# Substitutions in a minibinder against a six-bladed beta-propeller

The target is a six-bladed beta-propeller from the FCB group, possibly one domain of a larger protein.

Target sequence: MLFPLSIDAGPDGQIYVLDAGNARIQVFDAEGEYLTQWGHRGGGEDEFDFGLGLVPEDFAGSVAVDGEGYIYVAEVFNRRIAGFAP

Starting binder sequence: NLIMSFKGELLPGPGVKKKDGKIIFTLRVIVPKKKAKKLMKKFDKKLIKVVKKYEDKLELVFTTSADANDSKAVRKAFQIAMKFVEEVNQ

Predicted structure:
Amino acid sequence: MLFPLSIDAGPDGQIYVLDAGNARIQVFDAEGEYLTQWGHRGGGEDEFDFGLGLVPEDFAGSVAVDGEGYIYVAEVFNRRIAGFAP
Amino acid sequence: NLIMSFKGELLPGPGVKKKDGKIIFTLRVIVPKKKAKKLMKKFDKKLIKVVKKYEDKLELVFTTSADANDSKAVRKAFQIAMKFVEEVNQ
């Protein structure tokens, strides 16, 4: 995990972390146990771009999760917002 | 499982957040004044704020939101944001 910039809770208490330095979303259960992750750096549909650099200020992005587990990710440098099904 | 996305001429700024039980989508754009008038005519004016004025352009913030527990309404709010970006890109 590198420069986590945004976090939100899902409907069952899952914790979604925007791991900006690694260009991914990581998911943990309510007890902090790792569940899954997706993403890698890029501009494609299954890729993220939260920035590049050596300090947190080089990165930007945000995540929010709705009550049915849909995940919305804003990617400042890809100039897009993406939505994912649970 | 990516199900939807939109991309466009967006400025950096708040993108998506959950606050007070709502999911909020925020977009920032700079458009010519003529385009801004068209956007304000096509979309609900309450969703658009002028945050900065330039000689012949305006910086706008477009905001749409829905109750986080109403997932269909959240998807609808996302689609409204998508349509706004599509109109900006024309």
């Amino acid at each position: 995990m590198l420069f986590p910039l945004s976090i939100d809770a899902g409907p069952d208490g899952q914790i979604y972390v925007l791991d900006a330095g690694n260009a991914r979303i990581q998911v943990f259960d309510a007890e902090g146990e790792y569940l899954t992750q997706w993403g890698h750096r890029g501009g494609g549909e299954d890729e993220f771009d939260f920035g590049l650099g050596l300090v947190p200020e080089d990165f930007a992005g945000s995540v929010a999760v709705d009550g049915e587990g849909y995940i919305y990710v804003a990617e400042v440098f890809n100039r897009r917002i993406a939505g994912f099904a649970p | 499982n990516l199900i939807m996305s939109f991309k466009g001429e967006l400025l950096p700024g708040p993108g998506v957040k959950k606050k007070d039980g709502k999911i909020i989508f925020t977009l920032r754009v700079i458009v010519p004044k003529k385009k801004a008038k068209k956007l304000m005519k096509k979309f609900d004016k309450k969703l658009i704020k002028v945050v900065k004025k330039y000689e012949d352009k305006l910086e706008l913030v477009f905001t749409t939101s829905a109750d986080a527990n109403d997932s269909k309404a959240v998807r609808k709010a996302f689609q409204i944001a998508m349509k706004f970006v599509e109109e900006v890109n024309q």

All structures and outcomes here are computed by a prediction model, and real binding may differ.

## 1. V16A and K18G

With V16A and K18G, the binder comes out behind the starting design in the prediction. Its V16, on the second strand, lies against target S62, V63, A64, Y72, V73 and A74, whereas alanine makes only a backbone hydrogen bond with V63. Glycine gives up K18's salt bridge to target D8 and its hydrogen bonds to the A9 and V65 backbone. Binder K17 takes over the links to D8 and V65, apparently without making up the loss. The starting sequence remains the working design.

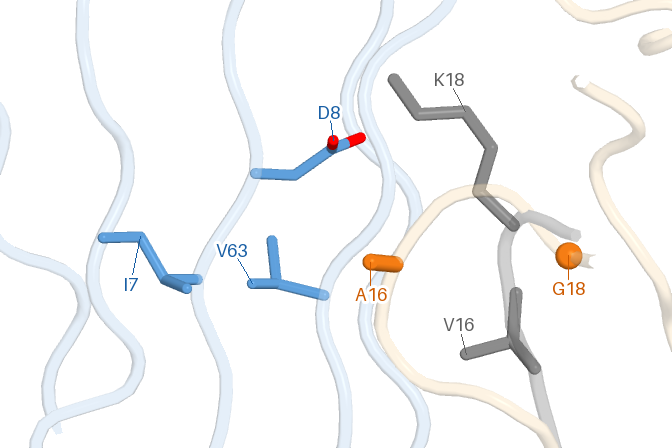
V16A and K18G near target I7, D8 and V63, with the old binder laid onto the new pose, old side chains gray, new ones orange and target residues blue. The close-ups each come from a single predicted structure, whose polar contacts are dashed; only those that persist from model to model count as bonds in the text.

## 2. K18F

K18F alone is predicted to bind more weakly and is dropped. Phenylalanine only grazes target D8 and A64, and it can supply neither a charge nor a side-chain hydrogen bond. The site seems to suit lysine's amino group, which satisfies an acid and backbone carbonyls together.

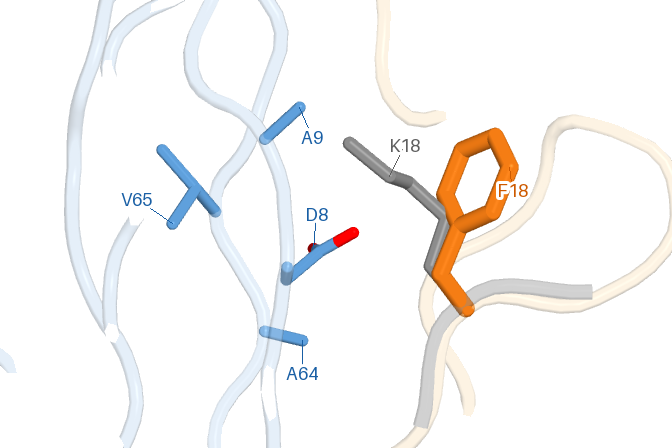
K18F with target D8, A9, A64 and V65.

## 3. N1P and I23Q

The modelled interface deteriorates with N1P and I23Q. At the binder's N-terminus, proline keeps the backbone hydrogen bond with target A85 and also rests against that residue. On the third strand, isoleucine's contact with target A64 and D66 gives way to glancing contacts from glutamine, and binder K18 no longer nestles against target D8. Looser packing is a plausible cause, though the two substitutions cannot be separated. Neither is kept.

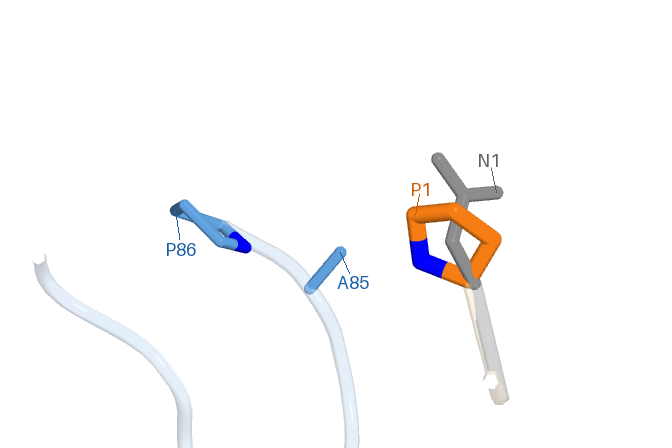
N1P beside target A85 and P86.

## 4. F25L and F78Y

F25L with F78Y leaves predicted affinity about the same. Both binder phenylalanines, one on the third strand and one on the second helix, contact target Y72 and I81. The smaller leucine reaches only I81, while tyrosine retains both partners and adds a hydrogen bond to the I81 backbone. Binder F6, however, loses its own backbone bond to I81. Gains and losses may cancel, and the working design stays as it is.

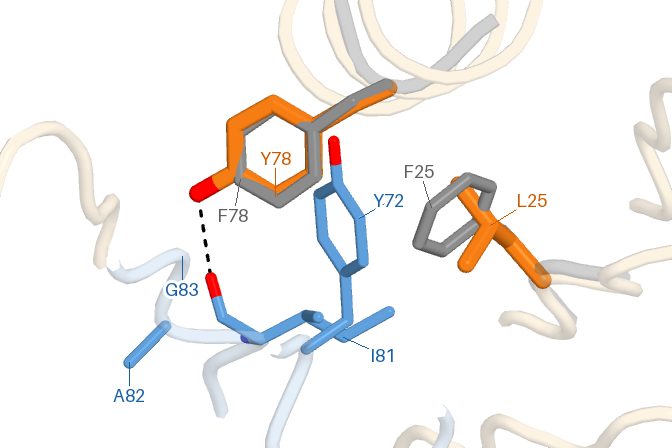
F25L and F78Y with target Y72, I81, A82 and G83.

## 5. V16H and R75I

The design carrying V16H and R75I falls far behind in the prediction and is discarded. The model cannot place it reliably on the target, so there are no new contacts to interpret. Histidine is larger and more polar than valine and may fit poorly between target S62–A64 and Y72–A74. Replacing the helix residue R75, which lies against target Y70, could also contribute.

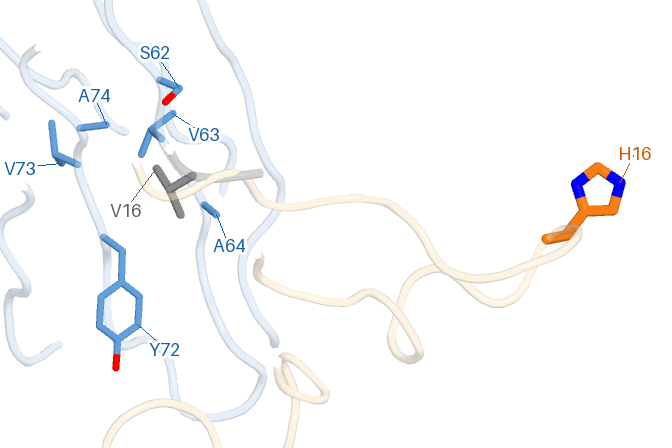
V16H laid onto the earlier design's pose, among target S62, V63, A64, Y72, V73 and A74.

## 6. I3T and E9W

I3T and E9W make little difference to predicted affinity and are not adopted. Binder I3, on the first strand, touches target Y70, F84 and A85 and forms a backbone hydrogen bond with G83; threonine merely brushes G83 and F84. In the following loop, tryptophan leans on target R79 where glutamate formed a salt bridge. Binder N1 and F6 also lose backbone bonds. The contacts do not explain why this costs so little.

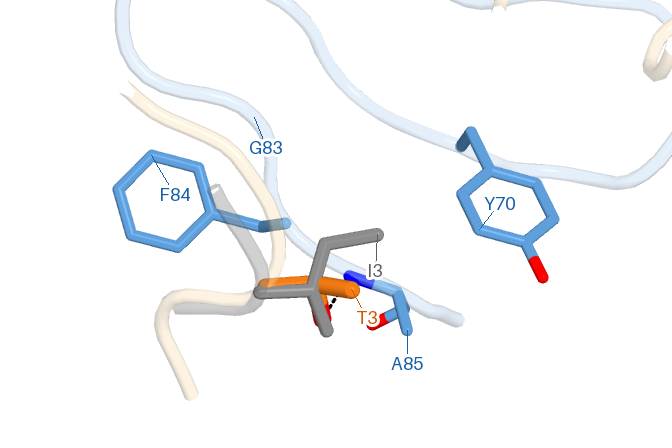
I3T with target Y70, G83, F84 and A85.

## 7. I3E and R28Y

With I3E and R28Y, the prediction is again about level. Glutamate abandons isoleucine's contacts and sits against target E45, an unpromising pairing of like charges, while binder L2 loses touch with target E45 and F84. Binder position 28 has no lasting target contact as either residue. The result suggests that isoleucine is not essential at position 3, but the working design is unchanged.

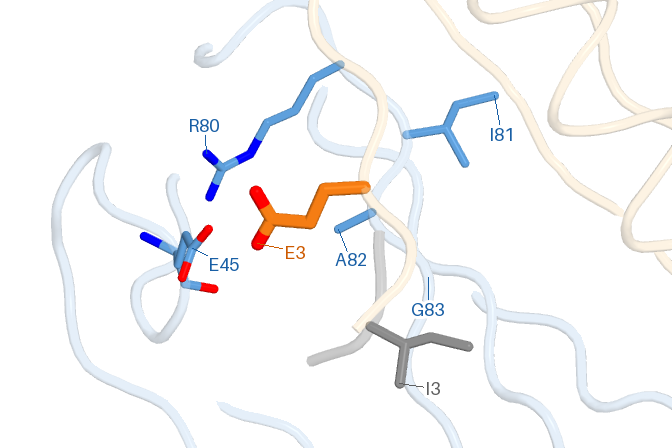
I3E near target E45 and R80–G83, with the old binder laid onto the new pose.

## 8. V74F

Predicted affinity is lower with V74F, so valine stays. Both side chains reach target Y72 from the binder's second helix, but the first strand rearranges. Binder N1 trades its backbone bond with target A85 for contacts with D46 and F84, and binder L2 leaves target E45 and F84 and bonds to the G83 backbone. The larger ring may be accommodated only at the expense of the strand's fit.

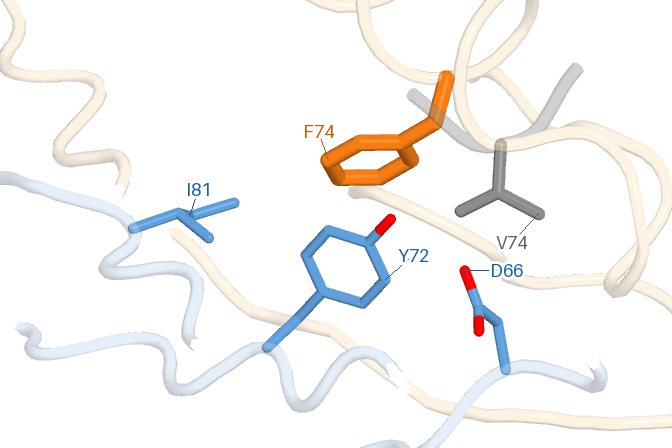
V74F with target D66, Y72 and I81.

## 9. L10K and P12E

L10K and P12E together come out ahead in the prediction and become the working design. Lysine gives up the loop leucine's contact with target R79. At the start of the second strand, glutamate exchanges proline's contact with target V76 for a salt bridge to R79. The backbones of binder E9 and L11 gain hydrogen bonds to that arginine, and binder P14 now covers target V76. This polar network plausibly suits a guanidinium group, although neither substitution can be credited alone.

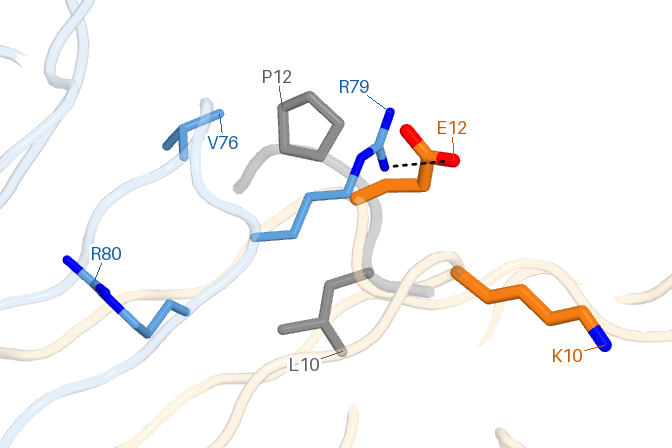
L10K and P12E with target V76, R79 and R80.

## 10. V16Y and N69Q

Predicted affinity is far lower with V16Y and N69Q, and both are rejected. Tyrosine contacts much the same surface as valine and hydrogen-bonds to the backbone of target S62, V63, A64 and Y72. Binder loop residue 69 only skims target G67 in either form. Elsewhere, binder E12 loses its salt bridge with target R79, and binder P14 leaves target V76. A bulky ring at position 16 may gain local contacts while displacing the rest of the strand.

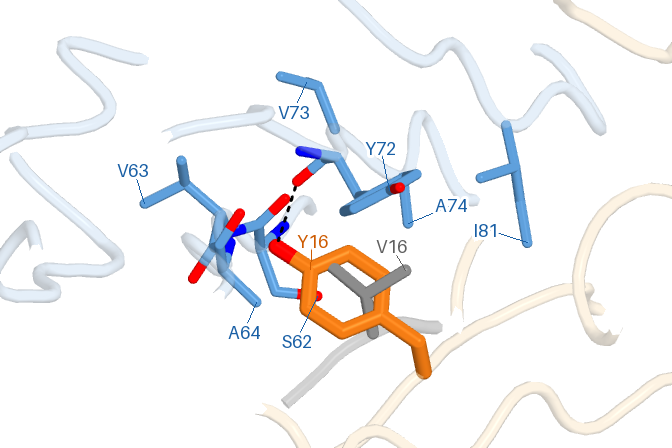
V16Y among target S62–A64, Y72–A74 and I81.

## 11. L11F

L11F makes the modelled interface deteriorate. Like leucine, phenylalanine lies against target R79 and hydrogen-bonds to it through the backbone, and binder K7 gains contact with target N78. Yet the salt bridge from binder E12 to R79 disappears. The ring probably disturbs the arrangement around the arginine, and leucine is retained.

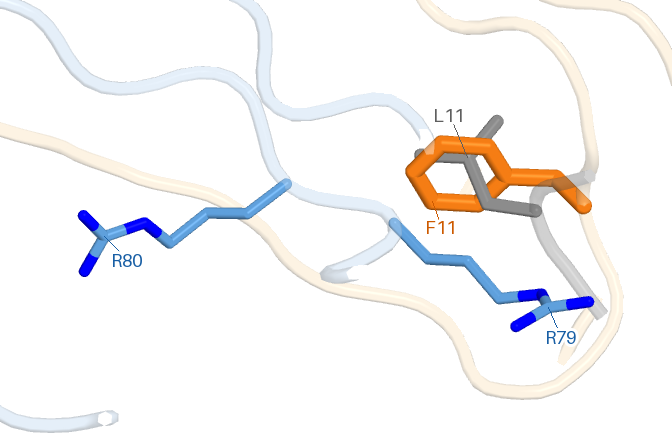
L11F beside target R79 and R80.

## 12. G8Q and V74N

The binder with G8Q and V74N is predicted to bind more weakly and is set aside. Its loop residue 8 still makes a backbone bond with target R79, and residue 74 still meets target Y72. Binder V16 shifts from target A64 and I81 toward V73. These modest changes give no clear explanation, though the loop may prefer glycine's flexibility, or the ring of Y72 a nonpolar neighbor.

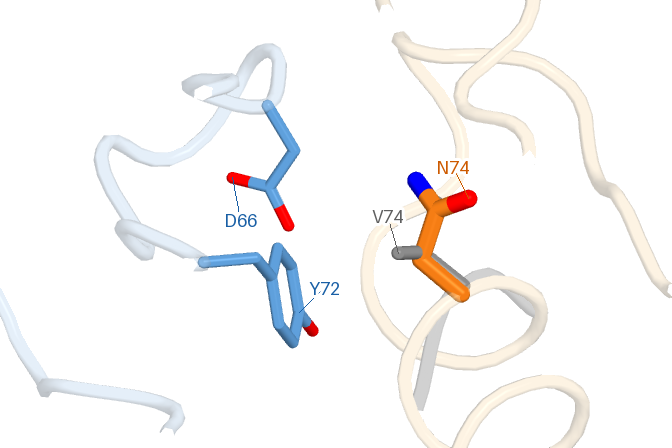
V74N with target D66 and Y72.

## 13. I3P and L11P

I3P and L11P cause a large deterioration of the modelled interface and are discarded. The binder shifts, neither proline holds a target contact, and binder N1 and L2 lose their links to target A85, E45 and A82. The replaced residues made backbone hydrogen bonds with target G83 and R79. Proline lacks an amide hydrogen and restricts the backbone, so it could disrupt either site.

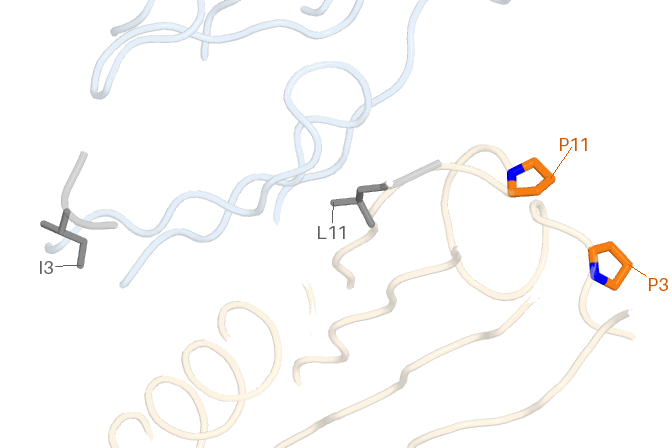
I3P and L11P with the old binder laid onto the new pose and no target residue close enough to be drawn.

## 14. L11F and F78L

Combining L11F with F78L gives lower predicted affinity, so the working design stands. Binder F11 touches target R79 but lacks leucine's backbone bond to it, and the salt bridge from binder E12 is lost again. Binder L78 still reaches target Y72 and I81. Since L11F is unfavorable by itself, the result says little about F78L.

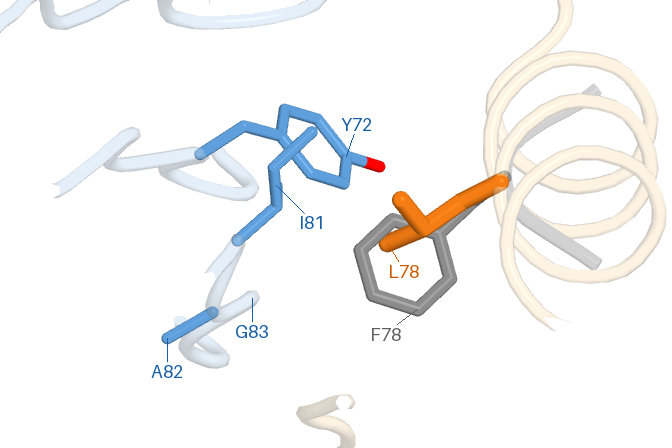
F78L with target Y72, I81, A82 and G83.

## 15. G15V

G15V comes out roughly even in the prediction and is not carried forward. Glycine and valine both make only light contact with target S62 and A74 from the second strand. The binder nevertheless moves: its N1 and L2 lose contacts, while its P14 reaches target A74, its V74 meets target D66 and its R75 forms a salt bridge with target E68. These changes may offset one another.

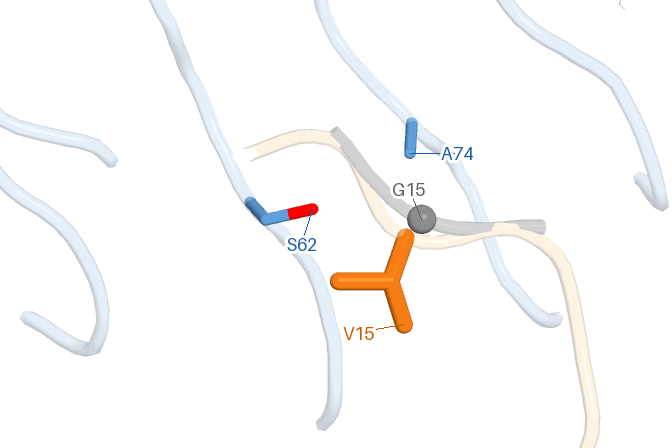
G15V beside target S62 and A74.

## 16. N1G

With N1G, the binder is predicted to bind more tightly, and the substitution joins the working design. Glycine preserves the backbone hydrogen bond with target A85, so the asparagine side chain appears dispensable. The only other change is that binder S5 loses contact with target R80. The contacts do not account for the gain.

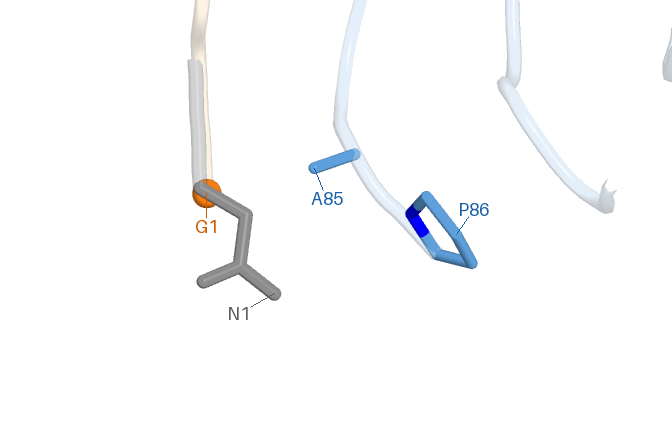
N1G beside target A85 and P86.

## 17. L2F and N69Q

L2F with N69Q leaves the modelled interface about as good as before, and neither is adopted. On the first strand, phenylalanine keeps leucine's contacts with target E45 and F84 but not A82. Binder Q69, like asparagine, hardly reaches target G67. Position 2 seems to accept either hydrophobic side chain, and the tolerance of N69Q here points to V16Y as the likelier problem in design 10.

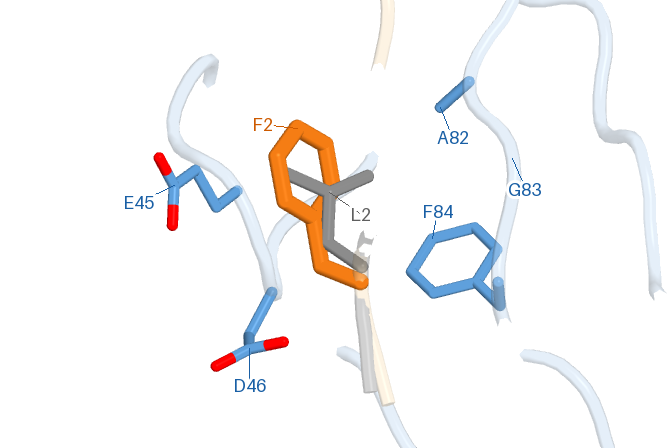
L2F with target E45, D46, A82, G83 and F84.

## 18. I3A and G13E

Predicted affinity is higher with I3A and G13E, and both enter the working design. Alanine sheds isoleucine's contacts with target Y70, F84 and A85 but keeps the backbone bond with G83, while binder M4 settles against target Y70 and G83. On the second strand, glutamate brushes target V76 where glycine had no stable contact, and binder P14 gains target A74. A smaller residue 3 may make room for M4, but either substitution could be responsible.

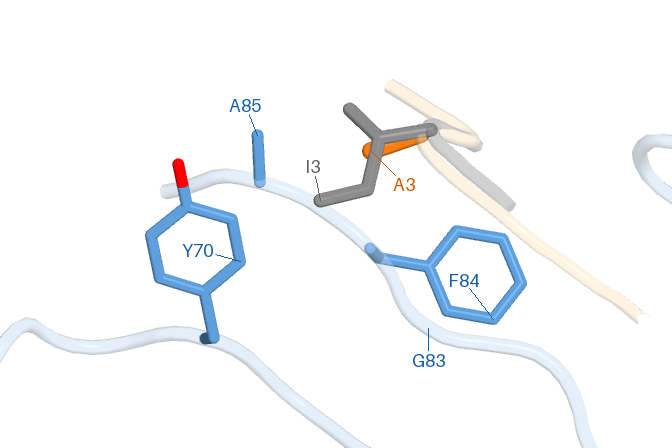
I3A with target Y70, G83, F84 and A85.

## The final design

The best design overall carries N1G, I3A, L10K, P12E and G13E. It comes out far ahead of the starting design in the prediction, and its interface is modelled with confidence.

Final binder sequence: GLAMSFKGEKLEEPGVKKKDGKIIFTLRVIVPKKKAKKLMKKFDKKLIKVVKKYEDKLELVFTTSADANDSKAVRKAFQIAMKFVEEVNQ

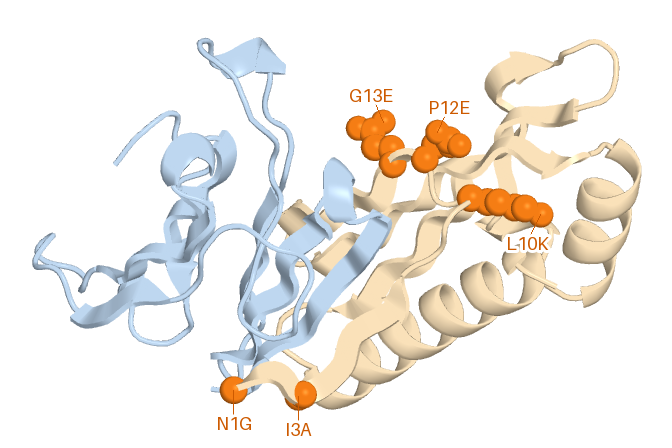
The whole final complex, with the target pale blue, the binder pale orange and the side chains that differ from the start as orange spheres.

## What the target wants from a binder

The predictions favor a first strand and adjoining loop that pair with the target backbone, from binder G1 at target A85, through A3 and M4 at G83 and F6 at I81, to G8 at R79. Small residues serve well at binder positions 1 and 3, with hydrophobic ones at 2 and 4.

Two charged target residues appear to act as anchors. D8 favors lysine at binder position 18. R79 is best served by binder E12 together with backbone hydrogen bonds from positions 9 and 11, with leucine at 11.

The remaining surface favors nonpolar side chains of matching size. Binder V16 fits between target S62–A64 and Y72–A74, binder P14 covers the region around target V76, and binder F25, V74 and F78 gather around target Y72, with the phenylalanines also reaching I81. Near target D66, the favored design retains binder I23 and a hydrogen bond from binder S71.

The predictions argue against removing the lysine at binder position 18 and against phenylalanine at 11 or 74. On the evidence of paired substitutions, they also disfavor replacing V16, especially with a ring, and placing prolines at 3 and 11. Added contacts are not enough when they unsettle the anchors nearby.